Designing a minibinder against a tRNA synthetase anticodon-binding domain

The binder covers a largely helical face of the target, with leucines, phenylalanines and other nonpolar side chains in the middle and charged residues around the rim. The target is a Methionyl/Valyl/Leucyl/Isoleucyl-tRNA synthetase anticodon-binding domain-containing protein from candidate phyla bacteria. All structures and binding outcomes here are computed, not measured.

Target sequence: MLIISHDVNFNELRSTLYDTKASLDKLEAIKLPTYSINNELDKWILAELHSLGTQIEQEMNKYFLDTSAKLALGFVEKLNNRFIRRSRRRFRASGMGQDKNSAFNTLFEVLQSYMKICASFAPFVSEHIYLELQKFTTQ

Starting binder, the initial lead: SFDDLIDIMRELLDQPAKKAPSLSEEEKERVRRKFDSAAERMRNAGDDAAKKVRAFNAMAGYILQIGAIAAEDNQ

A model of the two together, with the target as the first chain:
């Protein structure tokens, strides 16, 4: 049984998702310029993100909504521990060369597409994760 | 630690903010404070996967909000 809470945390989470959906719709309507994806780490993180979307969809359709939060965290760990850290020189390069631009453009694309995945399940996934965590956190 | 991710995401927040003239400096600073608050929640989440994900999603959302406004301002 899903328990809906009107606490500050629930309202904050719901508000963030609604603002993000509006931002995603606006970005899609504008159709930002594409960029060339030649770096192998950029290709890899985008492929991992696609795999995350598939895995979450399968788990949401099957058994476990709270498993989706753990899958999302696993992706965020890959983003940090491999993509960000192995790309640190690219992010910190002097001037805005092609490789630095590609790194930041890939990160923005990752965040945009990641939040599209979350928005596809946003009222259901975010509300469920919040309520399940309130149950365990307040025990 | 997610410090490297958070630091790079903060830079990504700040870059498009300079190109969003429709936002006042007070509004930009408010979003920066909200981002920094979410970053602190991620750093303090311990072993709580959903707390980490909620904080990451909040940070990503603020980046996308600023990015959308900047893109619209530069159409």
């Amino acid at each position: 049984m899903l328990i809906i809470s009107h606490d500050v945390n629930f309202n904050e989470l719901r508000s963030t998702l609604y603002d993000t959906k509006a931002s995603l719709d606006k970005l899609e309507a504008i159709k930002l310029p594409t960029y060339s994806i030649n770096n192998e780490l950029d290709k890899w993180i985008l492929a991992e993100l696609h795999s995350l979307g598939t895995q979450i969809e399968q788990e949401m359709n099957k058994y476990f909504l709270d498993t989706s939060a753990k899958l999302a965290l696993g992706f965020v760990e890959k983003l940090n521990n491999r993509f960000i850290r192995r790309s640190r020189r690219r992010f910190r390069a002097s001037g805005m060369g092609q490789d630095k631009n590609s790194a930041f453009n890939t990160l923005f694309e990752v965040l945009q597409s990641y939040m599209k995945i979350c928005a596809s399940f946003a009222p259901f996934v975010s509300e469920h994760i919040y309520l399940e965590l309130q149950k365990f956190t307040t025990q | 630690s997610f410090d490297d991710l958070i630091d790079i995401m903060r830079e990504l927040l700040d870059q498009p903010a300079k190109k969003a003239p429709s936002l006042s400096e007070e509004e930009k600073e408010r979003v920066r404070r909200k981002f920094d608050s979410a970053a602190e929640r991620m750093r303090n989440a311990g072993d709580d996967a959903a707390k980490k994900v909620r904080a990451f999603n909040a940070m990503a959302g603020y980046i996308l909000q600023i990015g959308a406004i900047a893109a619209e301002d530069n159409q």

The binder has 75 residues and meets the target mainly through its first and third helices. Every change is to the binder and is made on the current lead, the best design so far.

Trial 1 makes A55S in the third helix, where the alanine has no steady contact with the target. The variant's predicted affinity seems about the same as the current lead's. The serine finds no partner either, which probably explains the indifference, and the change is not kept.

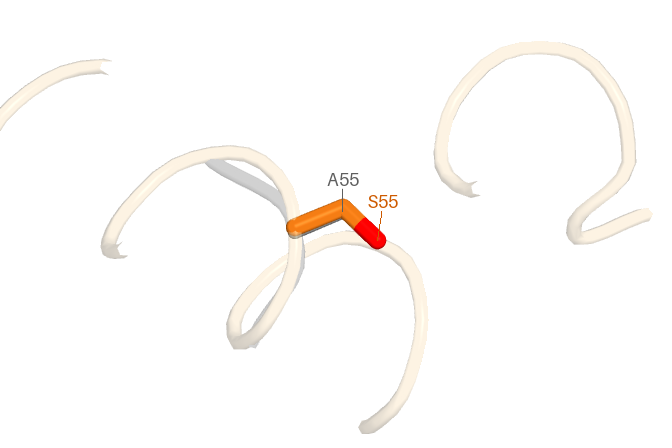
A55S, with no target residue near enough to draw; close-ups show the old side chain in gray, the new one in orange and target residues in blue. Each close-up shows one of several predicted models, with close polar atoms joined by dashes; a bond that most other predictions lack is treated as absent in the text.

Trial 2 combines S1P, L12A, R54A and A68I. The binder's S1 backbone hydrogen-bonds to target N80 and R85, and its L12 lies against target F104, L107 and F108. Binder R54 rests on target L13, and binder A68 on target S23 and L27. The set is predicted to be affinity-neutral and is left behind. Proline keeps the backbone bonds, alanine 12 retains only target F104, alanine 54 just grazes target L13, and isoleucine 68 adds target K26. Gains may offset losses, or none may matter much.

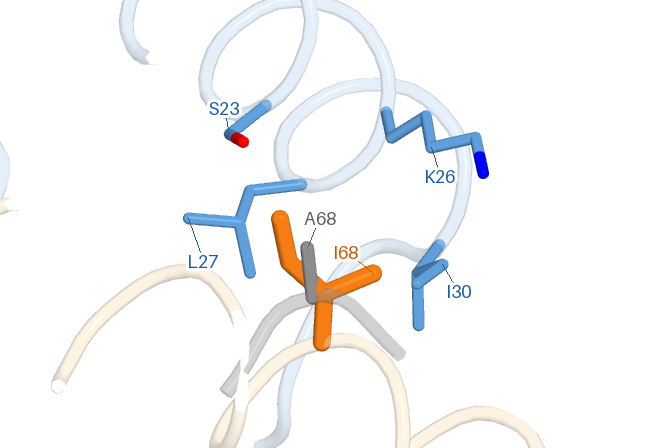
A68I beside target S23, K26, L27 and I30.

Trial 3 tries A49E, at the start of the third helix, where the alanine touches target L73. All told, the variant is expected to bind no differently, so the current lead stays. The glutamate keeps that contact and forms a salt bridge with target K70, while binder D4 loses its bridge to target R85. Exposed ion pairs often yield little, since water competes for both charges.

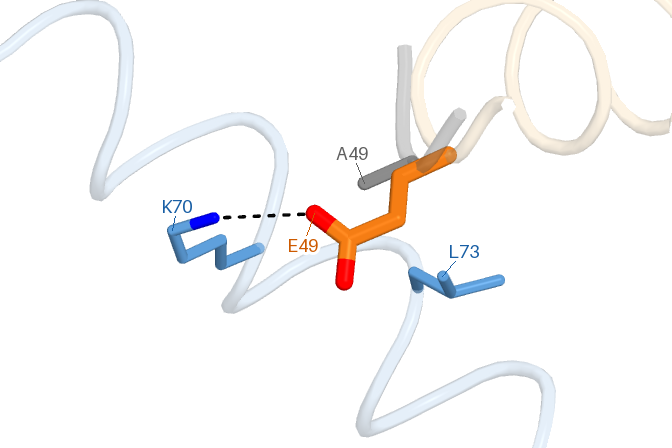
A49E with target K70 and L73.

Trial 4 makes L64M in the third helix, where the leucine sits among target L24, F108, L111, Q112 and M115. Predicted binding stays level, and the change is not adopted. Methionine trades target M115 for L27, suggesting that this patch accepts either of two similarly sized hydrophobic side chains.

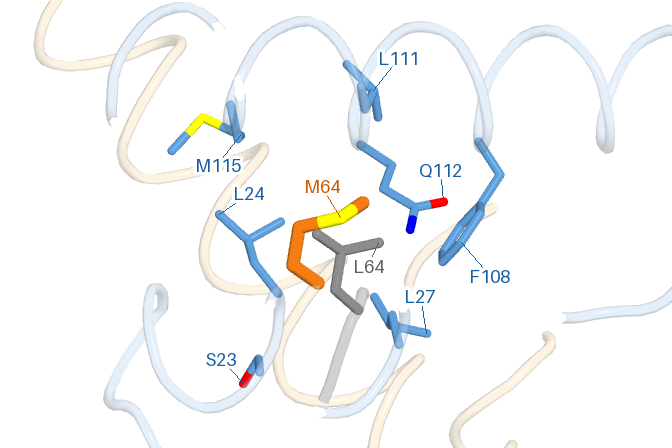
L64M among target S23, L24, L27, F108, L111, Q112 and M115.

Trial 5 brings together F2H, L12M, D48L and K51Y. Binder F2 lies on target V76, E77 and N80, and binder L12 on target F104, L107 and F108; the binder's D48 and K51 have no lasting partners. Carrying these changes, the binder is predicted to be severely impaired, and the current lead stands. No reliable bound arrangement emerges, so contacts cannot explain the loss or single out a cause.

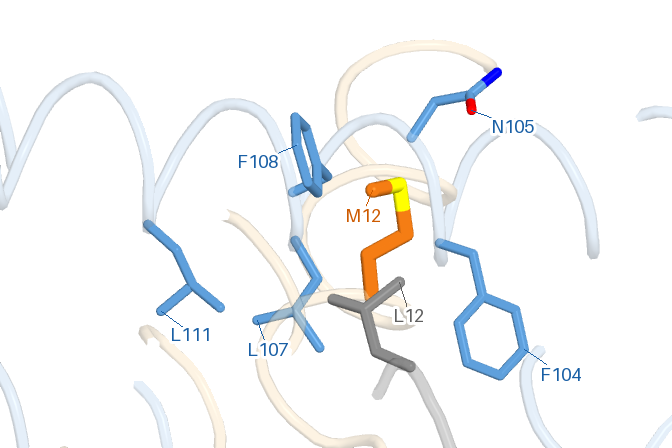
L12M, with the variant laid onto the earlier design's pose, near target F104, N105, L107, F108 and L111.

Trial 6 combines P16H, A49E, K52I and Q65E. Binder P16, in the first helix, has no steady target contact. The binder's A49 and K52 both touch target L73, and its Q65 brushes target D19 and S23. For binding, the set is predicted to be beneficial, and it becomes the current lead with all four changes. Histidine 16 now rests on target F108, glutamate 49 and isoleucine 52 lie against target L73, and glutamate 65 only skims target S23. Replacing proline may steady the helix while adding a ring contact, and isoleucine suits a leucine neighbor. No single change can take the credit, though A49E alone was neutral.

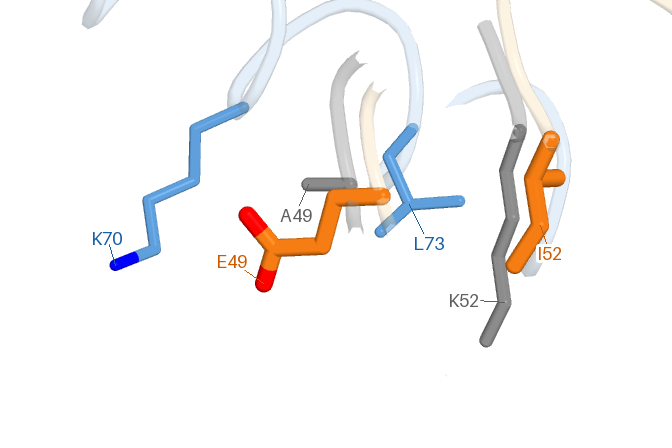
A49E and K52I with target K70 and L73.

Trial 7 makes S1R, I52N, F56Y and A58T. Binder S1 bonds through its backbone to target N80, and binder I52 touches target L73. Binder F56 nestles among target V76, L79, L111 and Y114, while binder A58 grazes target T16. The variant's predicted affinity appears lower than the current lead's, and it is dropped. Arginine 1 adds a salt bridge to target E77, asparagine 52 and tyrosine 56 keep the old neighbors, and threonine 58 has no steady partner. Placing polar groups against nonpolar surface may cost more than the bridge returns.

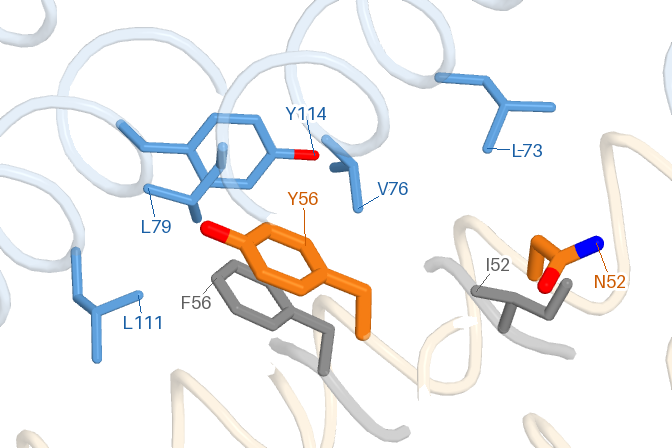
F56Y and I52N with target L73, V76, L79, L111 and Y114.

Trial 8 tries Q15M in the first helix, where the glutamine leans on target F104. The prediction marks it as affinity-reducing, so glutamine stays. Methionine keeps target F104 and also reaches M96 in a target loop. The contacts do not explain the decline.

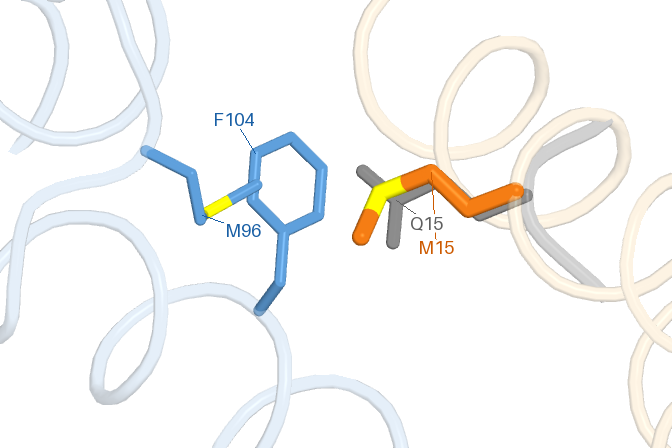
Q15M with target M96 and F104.

Trial 9 combines L5A, E65D, I69E and E72D. Binder L5, in the first helix, fits against target L79, N80 and I84. Binder E65 skims target S23, binder I69 has no steady contact, and binder E72 touches target I30. Overall, the variant is expected to bind much more weakly and is discarded. Alanine 5 holds only target N80, and none of the three new acidic residues engages the target. Lost hydrophobic packing is a plausible cause, although the aspartates could also weaken the third helix.

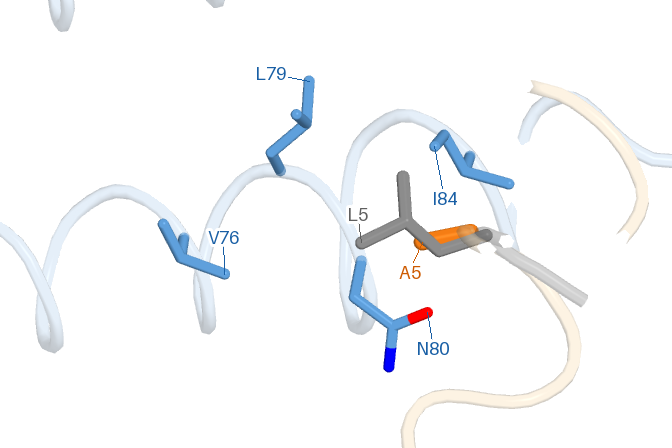
L5A with target V76, L79, N80 and I84.

Trial 10 makes M9Q, F56I, G61V and G67A. Binder M9 touches target L111, and binder F56 contacts target V76, L79, L111 and Y114. Binder G61 just meets target T20, and binder G67 just meets target L27 and F108. Predicted binding drops sharply, leaving the current lead in place. The variant has no dependable pose to inspect. Enlarging glycines that face the target could crowd the interface, but the other two changes remain suspects.

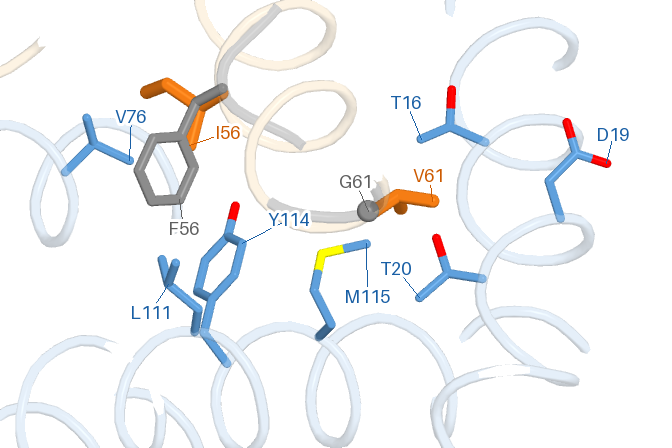
F56I and G61V, with the variant laid onto the earlier design's pose, near target T16, D19, T20, V76, L111, Y114 and M115.

Trial 11 tries N57L in the third helix. The asparagine hydrogen-bonds to target Y114 and lies against both that tyrosine and target M115. With this change, the binder is predicted to be improved in binding, and it becomes the current lead. Leucine gives up the hydrogen bond, keeps both neighbors and adds target L13. The likely reason is that this mostly nonpolar site rewards hydrophobic packing more than one polar bond; leucine also favors a helix more than asparagine does.

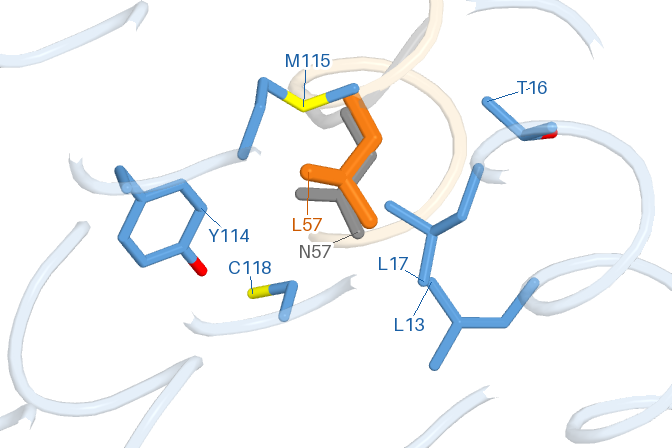
N57L among target L13, T16, L17, Y114, M115 and C118.

Trial 12 pairs Q15L with three reversions, E49A, I52K and E65Q. Binder Q15 touches target F104, the binder's E49 and I52 touch target L73, and its E65 grazes target S23. The combination is predicted to harm binding and is not kept. Leucine 15 adds target M96, alanine 49 stays on target L73, and glutamine 65 makes only glancing contacts. Lysine 52 leaves target L73, a loss that may contribute, but the reversions cannot be separated from Q15L.

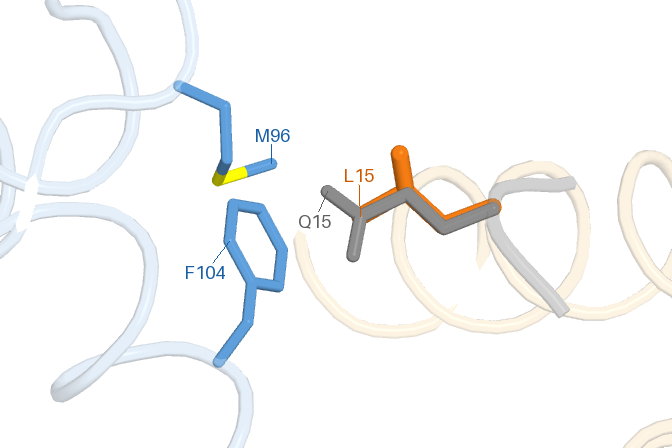
Q15L with target M96 and F104.

Trial 13 makes Q15Y, again replacing the glutamine that rests on target F104. Predicted affinity looks the same as that of the current lead, which is retained. Tyrosine spans target M96 and F104, as methionine and leucine did, so reaching that loop does not appear to be enough for a gain.

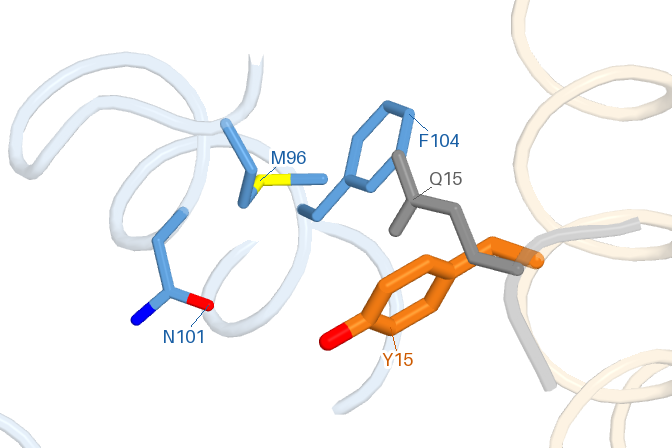
Q15Y with target M96, N101 and F104.

Trial 14 tries F56M, replacing the ring set among target V76, L79, L111 and Y114. The change is computed to be affinity-neutral and is not carried forward. Methionine keeps only target V76. The ring's broader contacts therefore seem dispensable in this lead, provided a flexible nonpolar side chain takes its place.

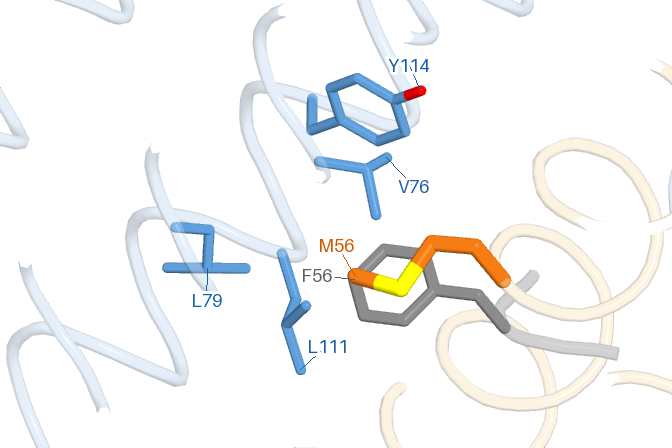
F56M with target V76, L79, L111 and Y114.

Trial 15 combines H16L, I52K, L57N and E65Q. Binder H16 sits on target F108, binder I52 on target L73, and binder L57 on target L13, Y114 and M115; binder E65 skims target S23. All told, the variant is expected to bind more weakly and is set aside. Leucine 16 and lysine 52 keep the same partners, and glutamine 65 remains peripheral. Asparagine 57 recovers its hydrogen bond to target Y114 but loses target L13. Undoing the gain of trial 11 probably accounts for part of the decline.

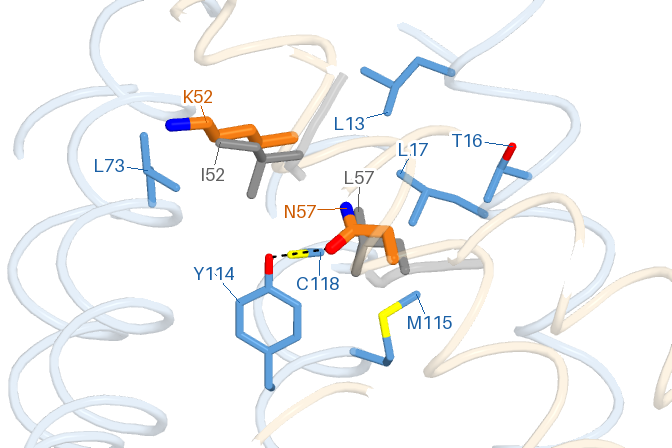
L57N and I52K with target L13, T16, L17, L73, Y114, M115 and C118.

Trial 16 makes M9L, Q15I, A60M and L64I. Binder M9 touches target L111, binder Q15 target F104, and binder A60 target L111 and M115. Binder L64 now lies among target T20, L27, F108, L111, Q112 and M115. Predicted binding holds level, and the current lead remains. Leucine 9 adds target L107, isoleucine 15 adds target M96, and methionine 60 adds target Y114. Isoleucine 64 shifts toward target S23 and L24 and away from L27, F108 and L111. These swaps seem to redistribute the packing without improving it.

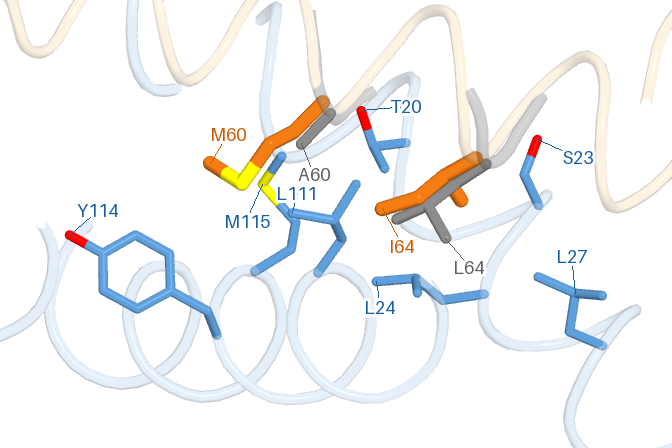
L64I and A60M with target T20, S23, L24, L27, L111, Y114 and M115.

The best design is the one from trial 11, carrying P16H, A49E, K52I, N57L and Q65E. It is predicted to bind far better than the starting binder, with a confidently modelled interface.

Final binder: SFDDLIDIMRELLDQHAKKAPSLSEEEKERVRRKFDSAAERMRNAGDDEAKIVRAFLAMAGYILEIGAIAAEDNQ

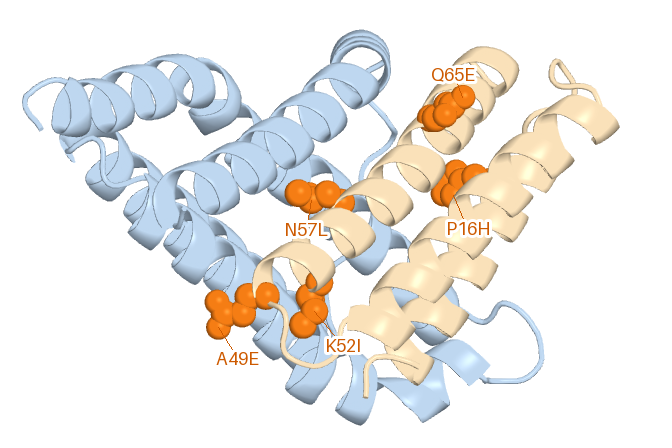
The whole final complex, with the target in pale blue, the binder in pale orange and side chains that differ from the start as orange spheres.

What the predictions favor for this target is continuous nonpolar packing from both helices. The clearest preference is for leucine over asparagine at binder position 57, against target L13, Y114 and M115. Along the same helix, they favor phenylalanine or methionine at binder 56 and leucine or methionine at binder 64, with A60 and I63 also covering target L111. On the first helix, binder L5 and I8 cover target I84, while binder M9 and L12 cover the patch around target F104, L107, F108 and L111. Leucine looks worth keeping at binder 5, whereas alanine at binder 12 was tolerated alongside other changes.

The binder's H16, E49, I52 and E65 are supported as a group. Salt bridges from binder D4, E11, R54 and E72 line the rim, but adding one at binder 49 brought no predicted gain by itself. The predictions argue against methionine at binder 15, where no replacement improved on glutamine. More tentatively, since these changes came in groups, they discourage shrinking binder L5, putting polar groups at binder 9, 52 or 56, and enlarging binder G61 and G67.